# Nanobody design against the Spo0A C-terminal domain

The target is a sporulation initiation factor Spo0A C-terminal domain-containing protein from Bacillota.

Target sequence: MNHIYELPLALGIHATYKGYHFLVMALELTLEDDDRLLYVTKNLYPTVAHHYHTTIECVDRNLRTVVRNCWNSDQRNLLQNIASYPLKSCPTVTEFIDILHWHLRKKGF

Starting nanobody, numbered sequentially along the chain: QVQLVESGGGLVQAGGSLRLSCAASGSVSSISRWGWYRQAPGKQRELVAAITGAGIIYYADSVKGRFTLSRDNAKNTVYLQMNSLKPEDTAVYYCNVISYGEYWGQGTQVTVSS

All structures and binding outcomes here are a model's predictions, and none comes from an experiment.

## CDR1 and its neighbours near target Ser84 and Trp102

Step 1 swaps the binder's arginine 33 to tryptophan. In CDR1, Arg33 makes hydrogen bonds to target Ser84, including its backbone. Predicted binding is far weaker, and the model cannot place the variant reliably. The lost bonds or the bulk of the indole may be responsible. The starting design remains the incumbent, the best so far.

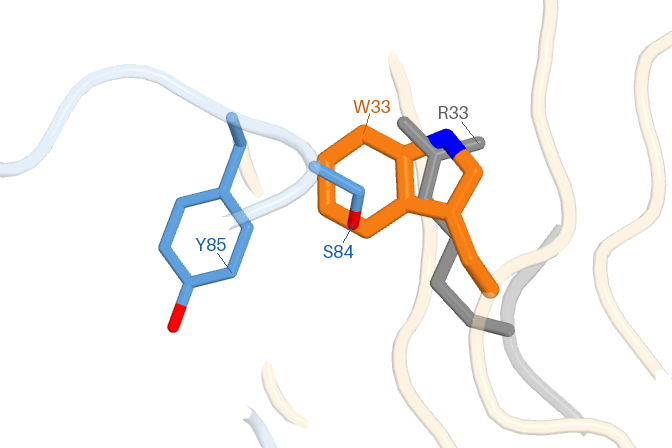
Arginine 33 to tryptophan, overlaid on the earlier pose, with the old side chain gray, the new one orange, and target Ser84 and Tyr85 blue. Throughout, dashed lines are the polar contacts of just the one model drawn; the description keeps to bonds found in a majority of the models.

Step 2 pairs arginine 33 to tyrosine with isoleucine 56 to tyrosine, replacing the partner of target Ser84 and a CDR2 residue resting on target Glu95. The pair ranks far worse and is dropped. No dependable pose emerges, and the blame cannot be divided between the tyrosines.

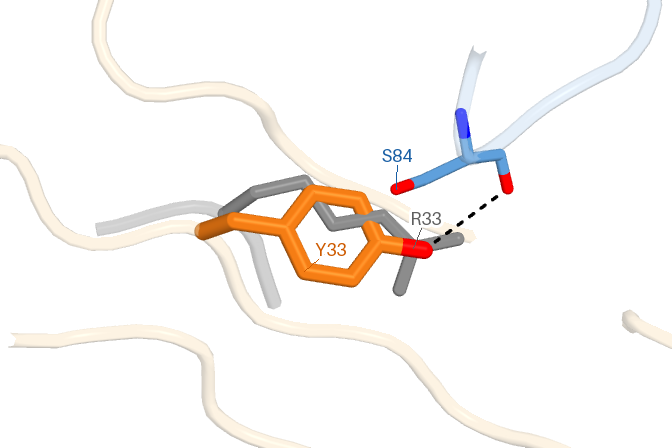
Arginine 33 to tyrosine, beside target Ser84.

Step 3 changes serine 32 to proline in CDR1, where the serine only grazes target Trp102. This is predicted to be helpful, and Pro32 joins the incumbent. The proline is just as peripheral, but its neighbours gain contacts: Ser29 and Ser30 hydrogen-bond to target Asp34 and Asp35 respectively, and Arg33 meets target Trp102. Hydrogen bonds from binder Gly53 to target Asp98 and binder Tyr100 to target Asp34 disappear. Proline restricts the backbone, so it plausibly acts by shaping the loop.

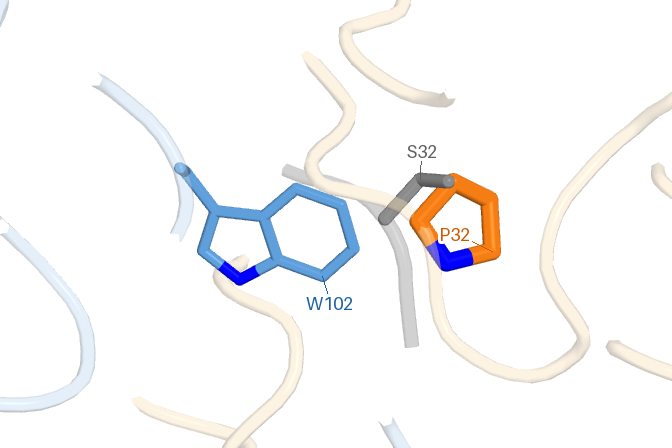
Serine 32 to proline, beside target Trp102.

## The loops around target Asp34, Tyr85 and Arg105

Step 4 swaps serine 99 to alanine in CDR3, at the fringe of target Trp102 and Arg105. The change is predicted to be harmless but brings no clear gain, so Ser99 stays. Alanine brushes the same residues, suggesting that the hydroxyl contributes little in this design.

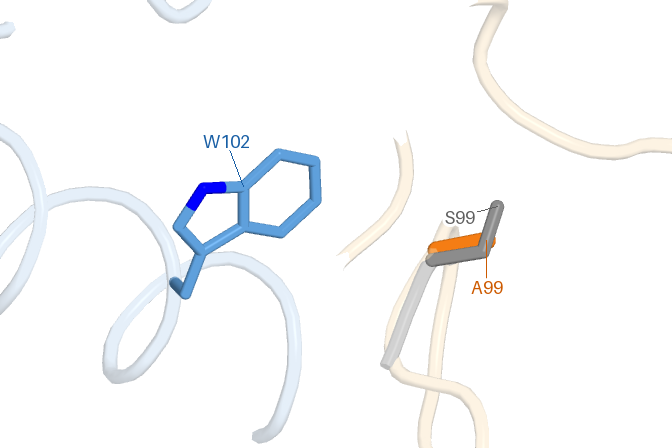
Serine 99 to alanine, near target Trp102.

Step 5 changes serine 29 to isoleucine, replacing CDR1's hydrogen-bond partner for target Asp34. The variant ranks worse and is set aside. Ile29 lies against target Asp34, Trp102 and Arg105, but binder Ile31 leaves target Leu37, binder Tyr100 leaves target Arg105, and the binder's Ala54 backbone loses its bond to target Asp98. With these neighbours, fitting the larger side chain seems to cost contacts elsewhere.

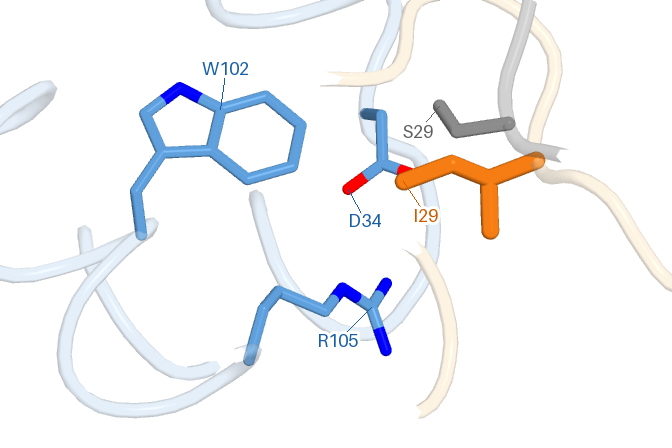
Serine 29 to isoleucine, among target Asp34, Trp102 and Arg105.

Step 6 combines tyrosine 58 to histidine in CDR2 with tyrosine 100 to valine in CDR3. Tyr58 rests on target Tyr85 and Pro86, and Tyr100 on target Arg105. Predicted binding is stronger, and both swaps are kept. His58 holds the same partners, while Val100 touches target Arg105 and Gly108, although Ala54's backbone bond to target Asp98 is lost. Smaller side chains may fit these edges more easily, but neither swap is tested alone.

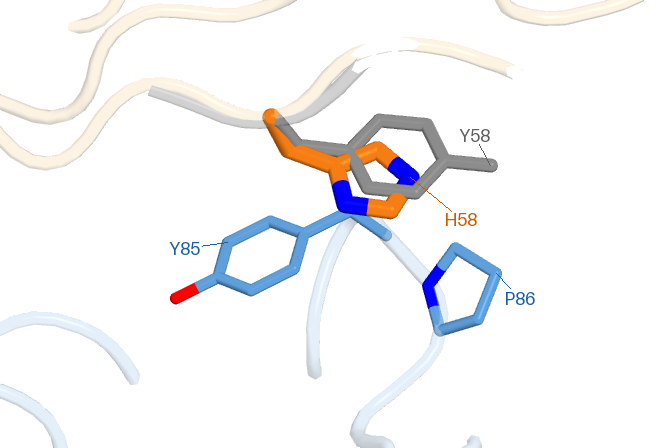
Tyrosine 58 to histidine, beside target Tyr85 and Pro86.

Step 7 tries serine 99 to alanine on the new incumbent, where the serine still skims target Trp102 and Arg105. This time it is computed to be unfavorable, and Ser99 stays. Alanine adds only a faint contact with target Lys106, which does not explain the result. A swap that is neutral in one background need not be neutral in another.

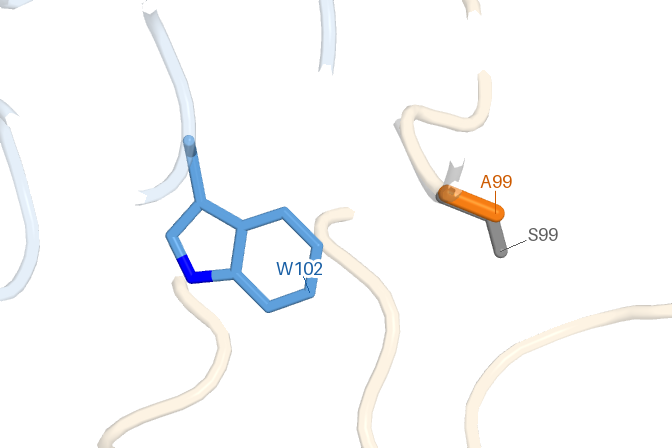
Serine 99 to alanine, with target Trp102.

Step 8 makes two CDR1 swaps, serine 29 to isoleucine and isoleucine 31 to arginine. Ser29 hydrogen-bonds to target Asp34, and Ile31 sits against target Asp34, Leu37 and Leu38. Together they rank better and enter the incumbent. Ile29 contacts target Asp34 and Arg105, while Arg31 lies along target Asp34, Asp35 and Leu38. Binder Ala54 gains target Leu37, and Val100 loses target Arg105. Arginine's positive charge probably suits the two aspartates, though no salt bridge is modelled. Ile29 alone ranks worse in step 5, so its effect may depend on Arg31 or on the intervening swaps.

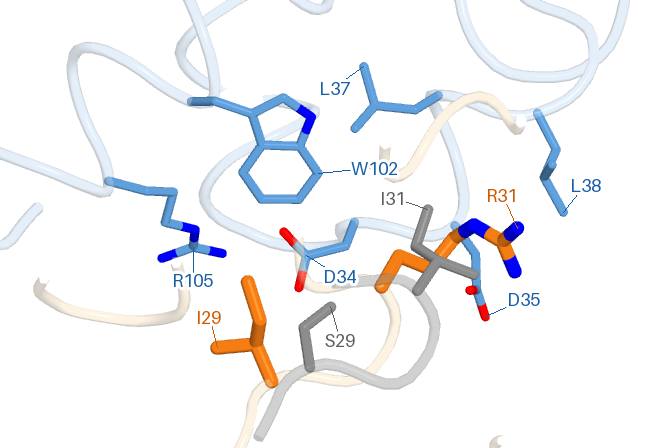
Serine 29 to isoleucine and isoleucine 31 to arginine, with target Asp34, Asp35, Leu37, Leu38, Trp102 and Arg105.

## The target helices around Leu38, Asp98 and Trp102

Step 9 swaps arginine 31 to lysine and glycine 53 to methionine. Arg31 contacts target Asp34, Asp35 and Leu38, while Gly53 in CDR2 just reaches target Leu37, Leu38 and Asp98. The combination is predicted to be very harmful and is discarded. It yields no trustworthy pose. Since lysine preserves the charge, crowding by methionine is a reasonable but untested explanation.

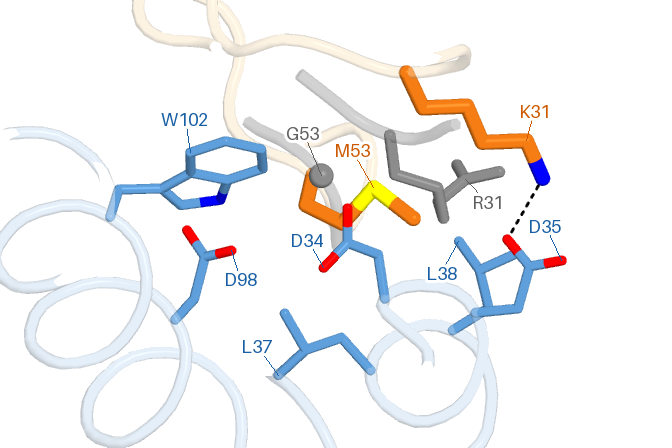
Arginine 31 to lysine and glycine 53 to methionine, with target Asp34, Asp35, Leu37, Leu38, Asp98 and Trp102.

Step 10 changes isoleucine 56 to leucine and valine 100 to leucine, at positions touching target Glu95 and Gly108 respectively. The result ranks far worse, leaving the incumbent in place. Leu56 still meets target Glu95, and Leu100 trades target Gly108 for Arg105. Further away, binder Ile29 loses target Asp34, and His58 loses target Pro86. The binder may shift as a whole, but these modest changes hardly explain so large a drop.

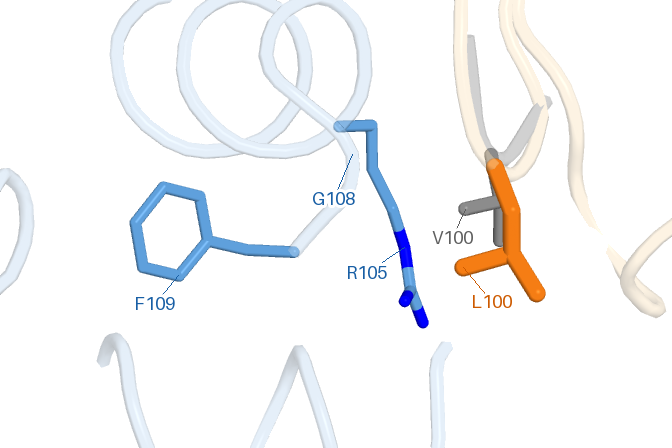
Valine 100 to leucine, near target Arg105, Gly108 and Phe109.

Step 11 pairs arginine 31 to glycine with alanine 54 to isoleucine. Arg31 covers target Asp34, Asp35 and Leu38, and Ala54 in CDR2 nestles against target Leu37 and Asp98. Predicted binding is much weaker, and neither swap is kept. The variant's placement is uncertain. Glycine may leave the acidic patch uncovered, while branched isoleucine may overfill alanine's space.

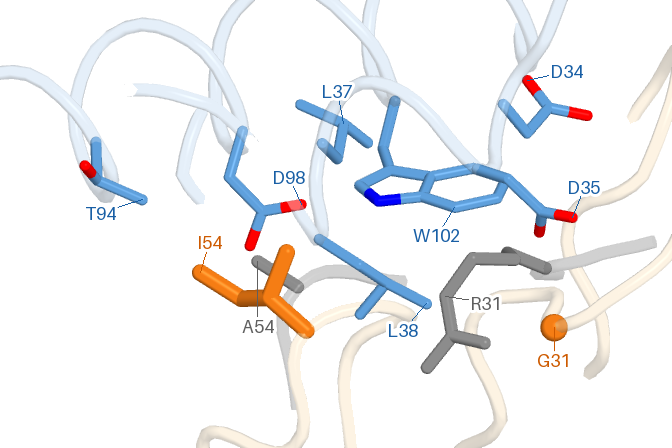
Arginine 31 to glycine and alanine 54 to isoleucine, with target Asp34, Asp35, Leu37, Leu38, Thr94, Asp98 and Trp102.

Step 12 swaps arginine 33 to phenylalanine. Here Arg33 hydrogen-bonds to target Ser84 and leans on target Trp102. The swap is computed to be favorable and is carried forward. Phe33 packs against both residues, framework Leu47 gains target Ser84, and binder His58 loses target Pro86. The hydrogen bond thus appears dispensable when a nonpolar ring fills the site. Tryptophan is larger and tyrosine adds a hydroxyl, which may explain their different outcomes, but both are tested on the starting design, and tyrosine only alongside another swap.

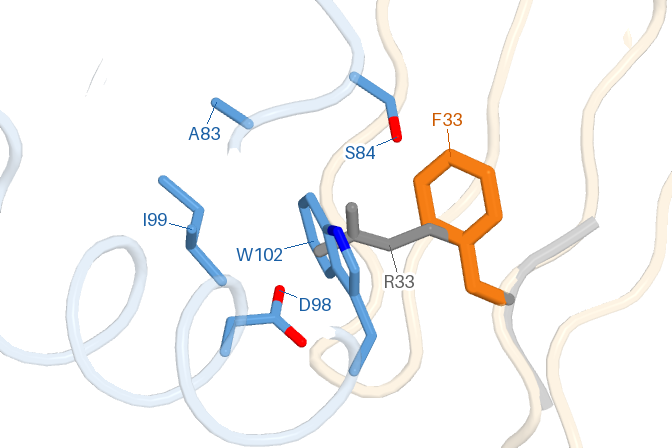
Arginine 33 to phenylalanine, among target Ala83, Ser84, Asp98, Ile99 and Trp102.

## Contacts along target Asp98, Arg105 and Lys106

Step 13 changes threonine 52 to proline and glutamate 102 to isoleucine. Thr52 in CDR2 hydrogen-bonds to target Asp98 and touches target Trp102, while Glu102 in CDR3 forms a salt bridge with target Lys106. This variant ranks far worse and is rejected. The model finds no convincing complex, perhaps because neither replacement can make the polar interaction it displaces.

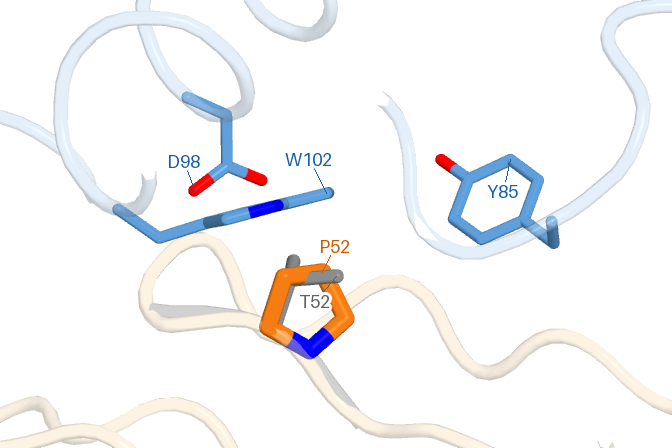
Threonine 52 to proline, overlaid on the earlier pose with target Tyr85, Asp98 and Trp102.

Step 14 combines isoleucine 29 to aspartate with histidine 58 to arginine. Ile29 rests against target Asp34 and Arg105, and His58 against target Tyr85. The pair is computed to be strongly unfavorable, so the incumbent stands. With no reliable pose, the reasons are conjecture: aspartate may repel target Asp34, and arginine may fit target Tyr85 less well than a ring does.

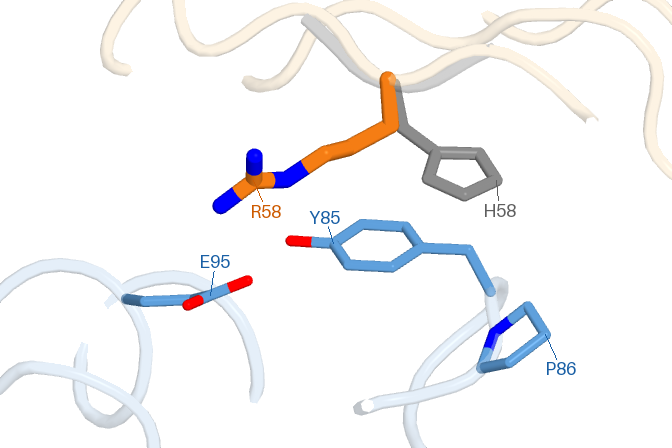
Histidine 58 to arginine, overlaid on the earlier pose with target Tyr85, Pro86 and Glu95.

Step 15 swaps isoleucine 29 to phenylalanine and glycine 101 to alanine. Ile29 touches target Asp34 and Arg105, and Gly101 in CDR3 hydrogen-bonds to that arginine, backbone to backbone. Predicted binding is far weaker, and both swaps are dropped. The binding geometry is unresolved. The ring may be too bulky, or alanine may disfavor a backbone shape that glycine permits.

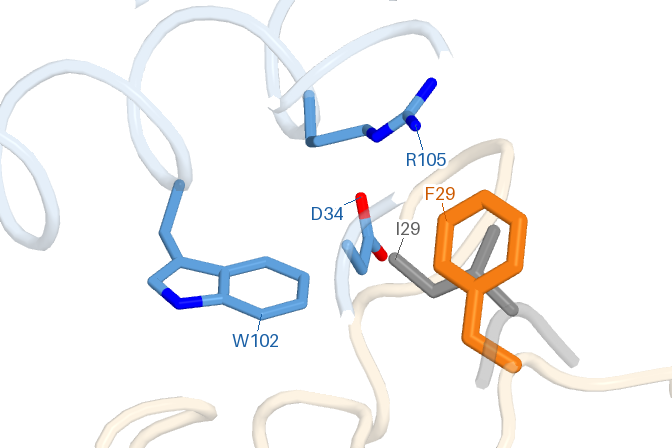
Isoleucine 29 to phenylalanine, among target Asp34, Trp102 and Arg105.

Step 16 changes threonine 52 to glycine and glycine 101 to serine, altering a partner of target Asp98 and Trp102 and the backbone link to target Arg105. This is predicted to be very harmful and is not adopted. Again the model settles on no clear pose. Losing threonine's hydroxyl or adding a side chain at binder position 101 could each account for it.

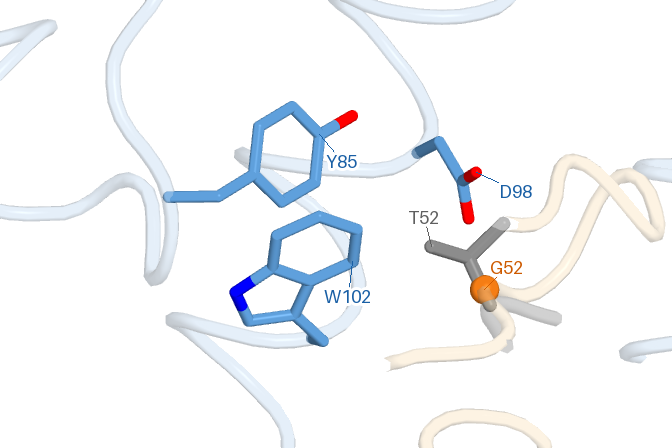
Threonine 52 to glycine, overlaid on the earlier pose with target Tyr85, Asp98 and Trp102.

## The whole interface

The best design is the incumbent from step 12, which ranks far better than the start and has a confidently predicted interface. Its changed residues are Ile29, Arg31, Pro32, Phe33, His58 and Val100.

Final sequence: QVQLVESGGGLVQAGGSLRLSCAASGSVISRPFWGWYRQAPGKQRELVAAITGAGIIHYADSVKGRFTLSRDNAKNTVYLQMNSLKPEDTAVYYCNVISVGEYWGQGTQVTVSS

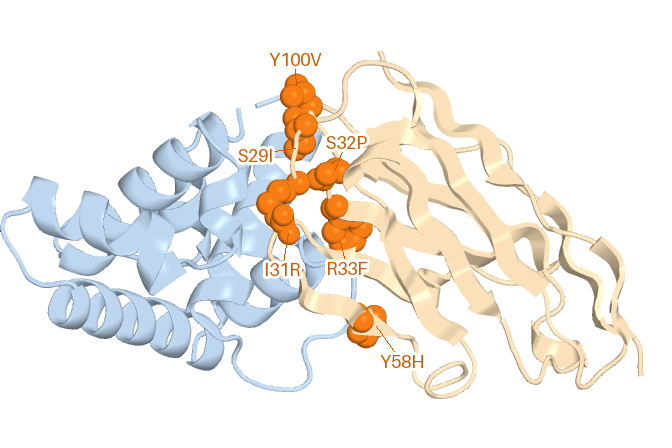
The final complex, with the target pale blue, the binder pale orange and side chains that differ from the start as orange spheres.

In CDR1, the predictions favor proline at 32 and phenylalanine at 33 against target Ser84 and Trp102, the two gains isolated by single swaps. Facing target Asp34 and Asp35, they favor Ile29 together with a positively charged Arg31, with Ser30 supplying a hydrogen bond.

In CDR2, the favored design meets target Asp98 with the Thr52 hydroxyl and small residues at 53 and 54. It sets Ile56 on target Glu95, and the His58 ring and framework Leu47 on target Tyr85, while framework Asp61 pairs with target Lys88. In CDR3, aliphatic Ile98 and Val100, the Gly101 backbone and acidic Glu102 engage the target from Trp102 to Gly108.

The predictions argue against tryptophan at binder position 33. On the less certain evidence of paired swaps, they also disfavor bulk at 53 or 54, aspartate or phenylalanine at 29, leucines at 56 and 100, and replacing Arg31, Thr52, Gly101 or Glu102.